The target is a phage tail termination protein from Rahnella: MTPSMHERFKQWITESGLIAGYKLQMYQWRQLTADKGTQRYAVIQPNGGTPVRNDLGSEFYILLMIVAGQNDVEQPALDAQAIINFTQANPFDDCLGYIENMDATPTPVFTEENRMVLRLQFRIVYGE

The starting binder is an antibody Fv: VH: EVQLQQSGPVLVKPGASVKISCKASGYSLTFSYIHWVRQSNGKSLEWIGRILIALGSASYKHNFKDKASLTVDKSSSTAYMELHSLTSEDSAVYYCARSSSYYWGQGTTLTVSS VL: QAVVTQESALTTSPGETVTLTCRSSTGAVDDSHYPNWVQEKPDHLFTGLIAGTDIRAPGVPARFSGSLIGDKAALTITGAQTEDEAIYFCALEYKDTAVFGGGTKLTVL

A model of the two together, with the target as the first chain:
């Protein structure tokens, strides 16, 4: 059984060890009821793609959204940069295929509760 | 293939400082956290701290903040831990490990004896 | 200060299924704690088994699996073998720091 691309991305990012301390979520960010404002989140969103006919490879886009705690900026910014650097150093994975980060440095946005949000976009090419 | 090679065993007197090295091979480790852990008397493991080799940022367990200093040499992909003001209670085997904990160094035995 | 608690010792037999658990003093364990499992064999030989709750390291036998069960992280050995006799540590991460459990000595008779 072949896992979906977002499941393969989840495995890849988890194996990097760079999202330790982040609550992993799929599709959309949901603040946990127990979160008093300090929980960090990593949200994996499939962000489109184009299956390639005649199998030169399939192209997939993944958005990784890093949601910091309230007033929590420095370490999540370092973690996001580390993920970008890790991708640049390791653009090939046996399970995921070719992966590249599409943005050099993400522009932070802030929620009403003053959580920093960093959006990392990835292009994945998987071929048989 | 990822490998972590640590410096050899060290025997020192109380009050000394030592520096233990952990050389990473494998490109992915340059952009990962290296964790430092010790095991005293062959029993429990204590997490000391971690450092991100590419960016040099370090975090420490509270009780080791004044005992340990983590640094990196990015050009050689080598992480260092300096231990200060050693006492006999610091005698242990010290390990470096990758942040996913798949790969551990072989350990560095530190003996602090008068 | 978080405390991570494991069974001190467990005994099993070849072919049986055994589950080791890892509890946090801070509450329920989830993926944000990045549960790791490490095996220690004689002569201080440490081998990582599981990272990020359930991701098996390359070369680790399929009989080792990780999960979350109730409020705990768990390591399950399905069909234990005599060479699985070892000490098993879990580690949980708390934002920027980590804590190891005391280790579980697994005896396979």
């Amino acid at each position: 059984m072949t896992p979906s691309m977002h499941e393969r991305f989840k495995q890849w990012i988890t194996e990097s060890g760079l999202i330790a301390g982040y609550k992993l979520q799929m599709y959309q960010w949901r603040q946990l009821t127990a979160d008093k404002g300090t929980q960090r989140y990593a949200v994996i969103q499939p962000n489109g793609g184009t299956p390639v006919r005649n199998d030169l490879g399939s192209e997939f886009y993944i958005l990784l959204m890093i949601v910091a705690g309230q007033n929590d900026v420095e370490q999540p910014a370092l973690d996001a940069q580390a993920i970008i650097n890790f991708t640049q150093a390791n653009p090939f994975d046996d399970c995921l295929g070719y992966i590249e980060n599409m943005d050099a440095t993400p522009t932070p946005v802030f929620t009403e509760e003053n959580r920093m949000v960093l959006r990392l976009q990835f292009r994945i090419v998987y071929g048989e | 293939e990822v490998q972590l090679q640590q410096s050899g065993p060290v025997l020192v007197k109380p009050g000394a400082s030592v520096k233990i090295s952990c050389k990473a091979s494998g490109y992915s480790l340059t952009f990962s956290y290296i964790h430092w852990v010790r095991q005293s008397n062959g029993k429990s493991l204590e997490w000391i701290g971690r450092i991100l080799i590419a960016l040099g940022s370090a975090s420490y367990k509270h009780n080791f903040k004044d005992k340990a200093s983590l640094t990196v040499d990015k050009s050689s992909s080598t992480a260092y831990m300096e231990l200060h003001s050693l006492t006999s209670e610091d005698s242990a085997v010290y390990y470096c490990a990758r942040s996913s904990s798949y790969y551990w160094g072989q350990g560095t035995t530190l003996t602090v004896s008068s | 200060q978080a405390v991570v608690t494991q069974e001190s010792a467990l005994t099993t037999s070849p072919g049986e299924t055994v589950t080791l658990t890892c509890r946090s003093s801070t509450g329920a364990v989830d993926d944000s704690h990045y549960p790791n499992w490490v095996q220690e064999k004689p002569d201080h030989l440490f081998t990582g088994l599981i990272a990020g709750t359930d991701i098996r390291a390359p070369g680790v036998p399929a009989r080792f699996s990780g999960s979350l069960i109730g409020d705990k992280a768990a390591l399950t050995i399905t069909g234990a073998q005599t060479e699985d006799e070892a000490i098993y540590f879990c580690a949980l991460e708390y934002k920027d720091t980590a804590v190891f459990g005391g280790g579980t000595k697994l005896t396979v008779l």

Binder residues carry H: or L: for the heavy or light chain, target residues have no prefix, and numbering is sequential along each chain. The heavy chain mainly meets the helix from Q75 to A89, while the light chain covers Q11 to K23 and reaches T38 and R40. All structures and outcomes here are computed, not measured.

## Variant 1: H:Y102→F and L:D31→M

H:Y102 grazes E15, and L:D31 lies at the edge of Y22 and K23. As a result of these swaps, predicted affinity decreases, and the starting design remains the current lead. The variant has no reliable pose, so contacts cannot explain the loss.

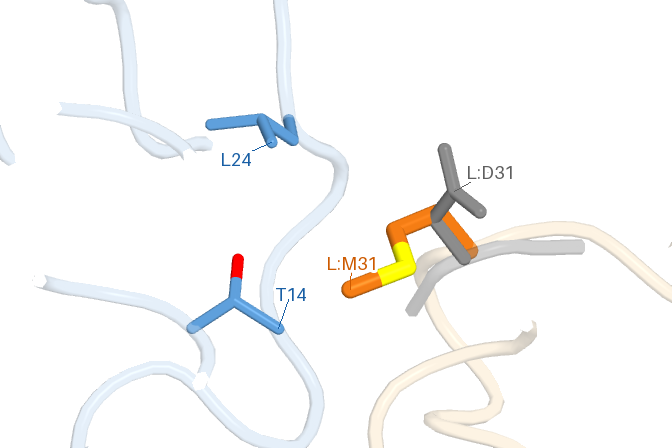
L:D31→M near T14 and L24, with the old side chain gray, the new one orange and target residues blue. Throughout, dashed lines are the polar contacts of just the one model drawn; the description keeps to bonds found in a majority of the models.

## Variant 2: H:S57→N and L:K95→R

H:S57 only brushes L78. L:K95 rests on T38 and hydrogen-bonds to its backbone, close to the like-charged R40. Applied to this binder, the swaps are predicted to benefit binding, and both enter the current lead.

H:N57 packs against L78, while L:R95 trades T38 for a salt bridge with D72, still near R40. Longer reach may help at either position, but the contributions cannot be separated.

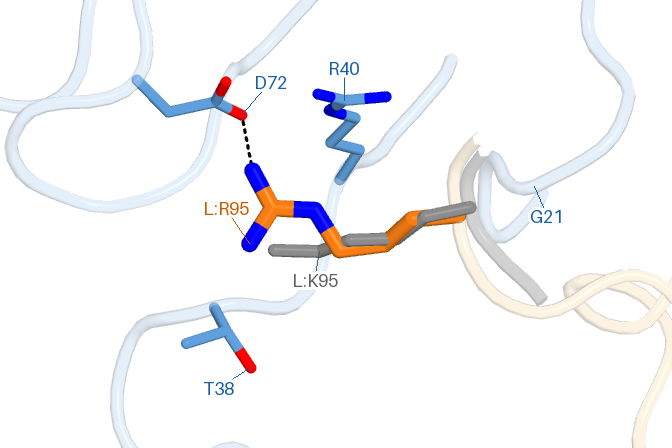
L:K95→R with G21, T38, R40 and D72.

## Variant 3: H:S100→Y and L:G52→Q

H:S100 skims E15, S16 and G17, and L:G52 just reaches T14. For this variant, we'd expect binding to be far weaker than the current lead's, so neither swap is kept. No dependable pose emerges. Both swaps add bulk beside the same stretch of target, which suggests crowding.

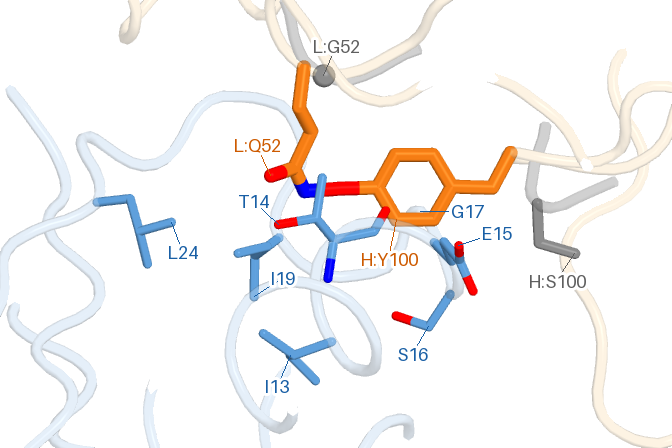
H:S100→Y and L:G52→Q laid onto the earlier design's pose, beside T14, E15, S16 and G17.

## Variant 4: L:I55→Y

L:I55, in CDR-L2, lies against the helical residues Q11, T14 and E15. This swap is worth a look because it improves predicted binding, and the variant becomes the current lead.

Tyrosine keeps the same partners, and H:Y102 gains a hydrogen bond to E15. The broad ring probably covers the helix better and may help position E15.

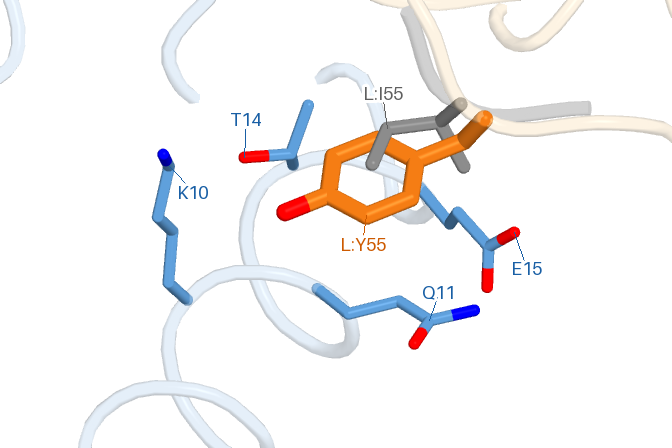
L:I55→Y with K10, Q11, T14 and E15.

## Variant 5: H:F31→Y and L:Y34→D

H:F31 sits on F86 and A89. L:Y34 covers T14, G17 and A20 and hydrogen-bonds to the T14 backbone. With these swaps, predicted affinity falls sharply, and the current lead stands.

The complex cannot be placed with confidence. Replacing a well-packed ring with a short, charged aspartate seems the likelier cause, though the pair does not isolate it.

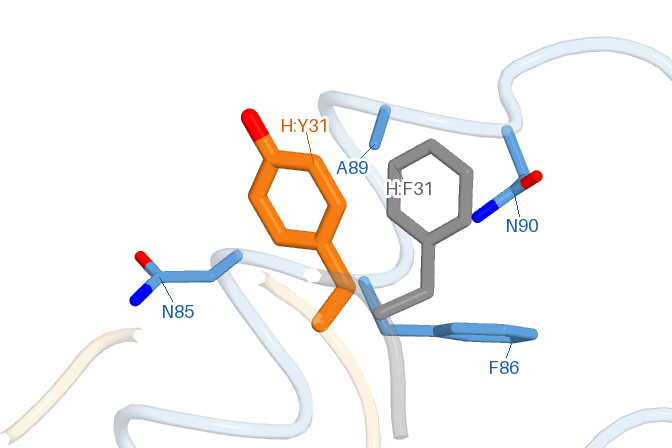
H:F31→Y with N85, F86, A89 and N90.

## Variant 6: L:Y55→R

L:Y55 covers Q11, T14 and E15. Applied to the current lead, this swap is predicted to be severely detrimental to binding, so tyrosine stays.

There is no trustworthy pose to inspect. Although arginine could in principle pair with E15, this patch seems to prefer the uncharged packing of isoleucine or tyrosine.

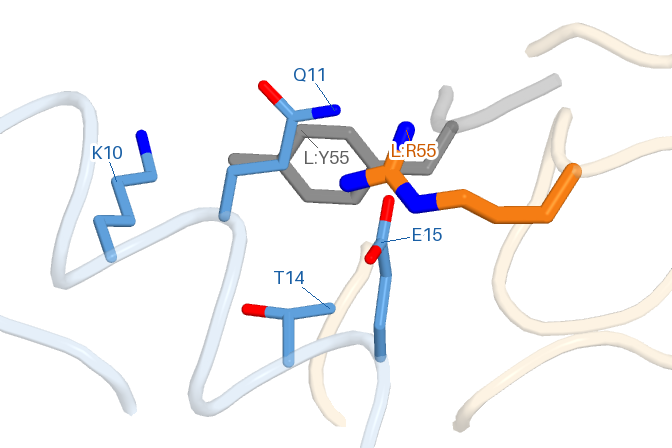
L:Y55→R with K10, Q11, T14 and E15.

## Variant 7: L:D30→G

L:D30, in CDR-L1, forms a salt bridge with K23. For the glycine variant, we'd expect much weaker binding than the current lead's, and aspartate is retained.

The pose becomes uncertain. Losing the charge pair is a likely reason, and glycine may also loosen the loop.

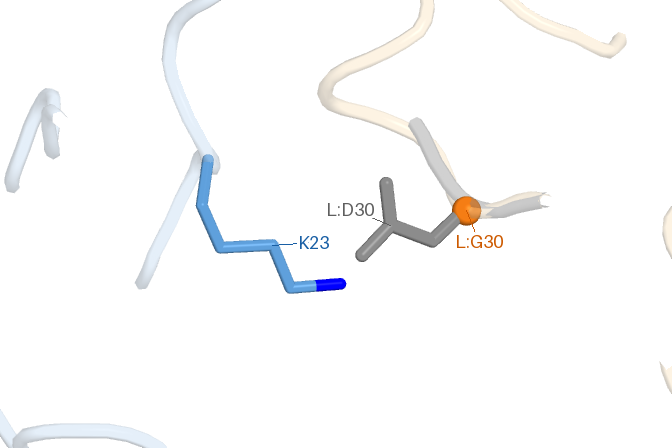
L:D30→G beside K23.

## Variant 8: H:F31→Y and H:A54→D

H:F31 contacts F86 and A89, while H:A54 hardly reaches N85. The pair deserves a look because it improves modelled binding, and both swaps join the current lead.

H:Y31 adds contact with N85, and H:D54 packs against that residue and hydrogen-bonds to it. Better engagement of the N85 amide plausibly explains the gain, even though L:D96 now lies near the like-charged D79. Tyrosine's acceptability here also points to L:Y34→D as the problem in variant 5.

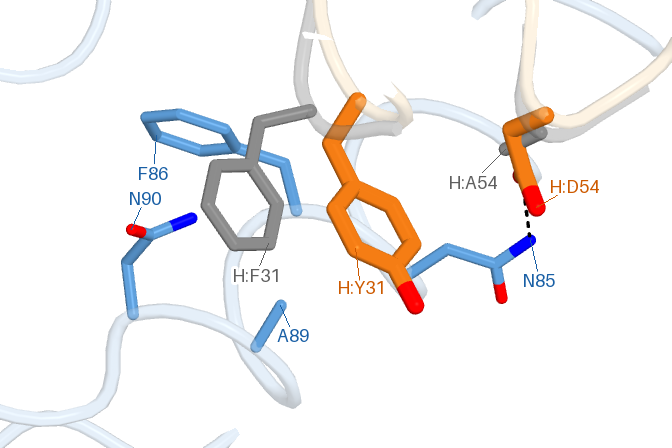
H:F31→Y and H:A54→D with N85, F86, A89 and N90.

## Variant 9: H:Y31→W and H:D54→V

H:Y31 lies across N85, F86 and A89, and H:D54 hydrogen-bonds to N85. As a result of the two swaps, computed affinity decreases, and neither is carried forward.

Tryptophan keeps the same partners, but valine only grazes N85. The lost hydrogen bond is the visible suspect, although a cost from the larger ring cannot be excluded.

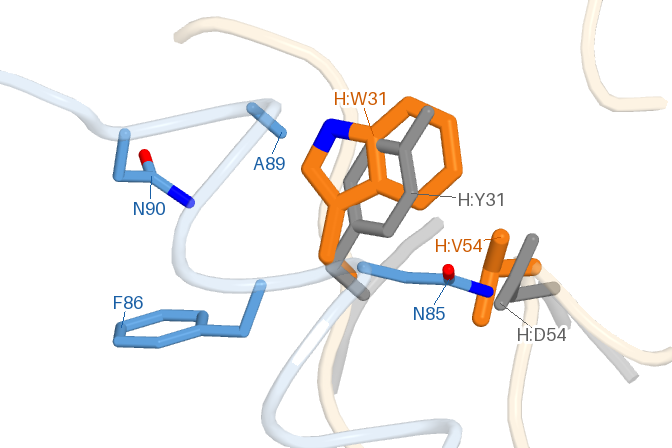
H:Y31→W and H:D54→V with N85, F86, A89 and N90.

## Variant 10: H:S32→K and L:D96→N

H:S32 has no consistent target contact. L:D96 forms a salt bridge with R40 and rests on Q75, near D79. Applied together, the swaps are predicted to be about neutral for binding, leaving the current lead unchanged.

H:K32 reaches S16 and F86, while L:N96 keeps Q75 and hydrogen-bonds to R40. Added packing or reduced repulsion from D79 may offset the lost salt bridge.

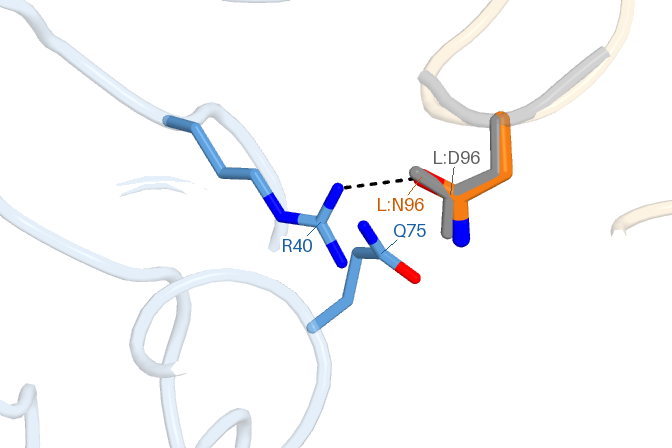
L:D96→N with R40 and Q75.

## Variant 11: L:S32→F and L:E93→I

L:S32 contacts Y22 and K23 and shares a backbone hydrogen bond with G21. L:E93 lies against A20. For this variant, we'd expect stronger binding than the current lead's, and both swaps are adopted.

L:F32 preserves the backbone bond and extends its packing to G21, Q39 and the target's L32. L:I93 stays on A20, and L:D30 adds packing against K23. The ring's wider coverage and a nonpolar partner for A20 could each contribute.

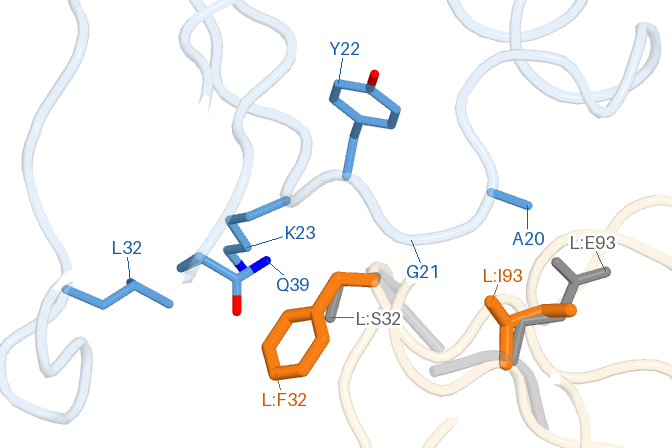
L:S32→F and L:E93→I with target residues A20, G21, Y22, K23, L32 and Q39.

## Variant 12: H:L55→I

H:L55, in CDR-H2, rests on L78, Q81 and A82. The swap is worth noting because it hardly moves predicted binding, and the current lead keeps leucine. Isoleucine meets the same residues, suggesting that this surface is indifferent to where the side chain branches.

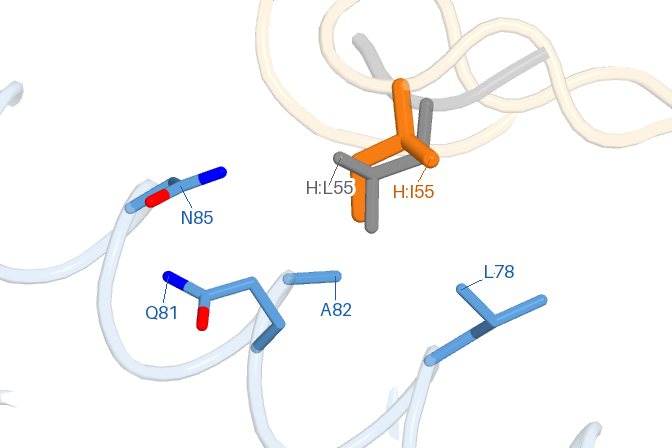
H:L55→I with L78, Q81, A82 and N85.

## Variant 13: H:L55→S and H:A58→T

H:L55 again starts on L78, Q81 and A82, while H:A58 makes no lasting target contact. After these swaps, predicted affinity roughly holds, and the current lead stays.

H:S55 only brushes L78, and H:T58 remains unengaged. Elsewhere, H:L52 picks up L78 and H:S32 hydrogen-bonds to the S16 backbone, which may compensate for the missing leucine.

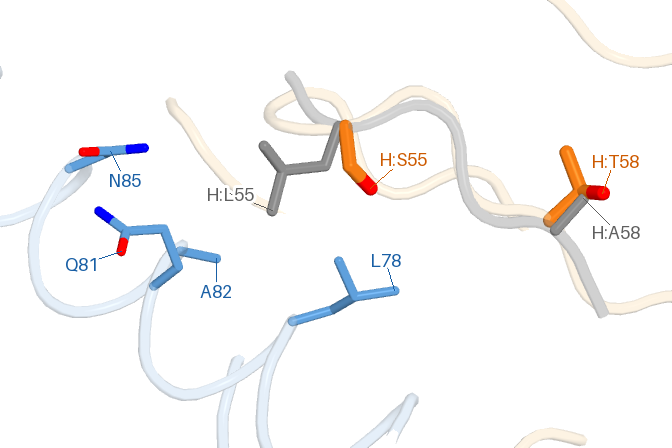
H:L55→S and H:A58→T with L78, Q81, A82 and N85.

## Variant 14: H:S32→T and L:R95→L

H:S32 lightly touches S16 and L18, and L:R95 pairs with D72 near R40. Applied to this binder, the swaps are predicted to be roughly neutral for binding, and neither is kept.

H:T32 packs against F86, and L:L95 against R40. The D72 salt bridge therefore looks replaceable, perhaps because new packing and less repulsion from R40 balance its loss.

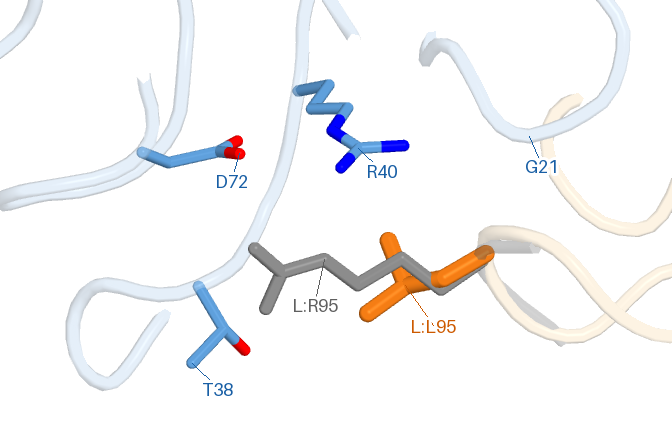
L:R95→L with G21, T38, R40 and D72.

## The resulting design

The best design overall is variant 11: VH: EVQLQQSGPVLVKPGASVKISCKASGYSLTYSYIHWVRQSNGKSLEWIGRILIDLGNASYKHNFKDKASLTVDKSSSTAYMELHSLTSEDSAVYYCARSSSYYWGQGTTLTVSS VL: QAVVTQESALTTSPGETVTLTCRSSTGAVDDFHYPNWVQEKPDHLFTGLIAGTDYRAPGVPARFSGSLIGDKAALTITGAQTEDEAIYFCALIYRDTAVFGGGTKLTVL

It carries H:F31→Y, H:A54→D, H:S57→N, L:S32→F, L:I55→Y, L:E93→I and L:K95→R. Its interface is confidently modelled, and its predicted binding is far better than the starting design's.

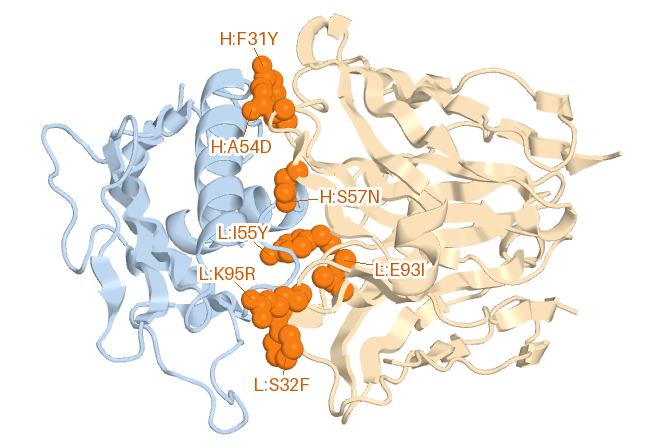
The whole final complex, with the target pale blue, the binder pale orange and side chains that differ from the start as orange spheres.

## What this target wants

On the light chain, the predictions favor aromatic coverage from Q11 to K23, with an acid facing K23. Single swaps give the clearest support, for L:Y55 on the helix and L:D30 at K23. Paired swaps support L:Y34 over T14, G17 and A20, and L:F32 along the G21 to K23 loop together with a nonpolar L:I93. In the final model, L:D31 also pairs with K23 and H:Y102 hydrogen-bonds to E15, so both polar groups seem worth keeping.

Along the Q75 to A89 helix, the predictions favor an aromatic H:Y31 on F86 and A89, a hydrogen-bond acceptor such as H:D54 at N85, and H:N57 reaching Q75 and L78. H:Y27, H:Y33 and H:L52 also contact this helix but are untested. H:L55, H:S32, L:R95 and L:D96 appear more tolerant, mostly on the evidence of paired swaps.

The predictions argue against arginine in place of L:Y55, glycine in place of L:D30, and enlarging H:S100 and L:G52 together. With less certainty, they also disfavor aspartate in place of L:Y34 and valine in place of H:D54.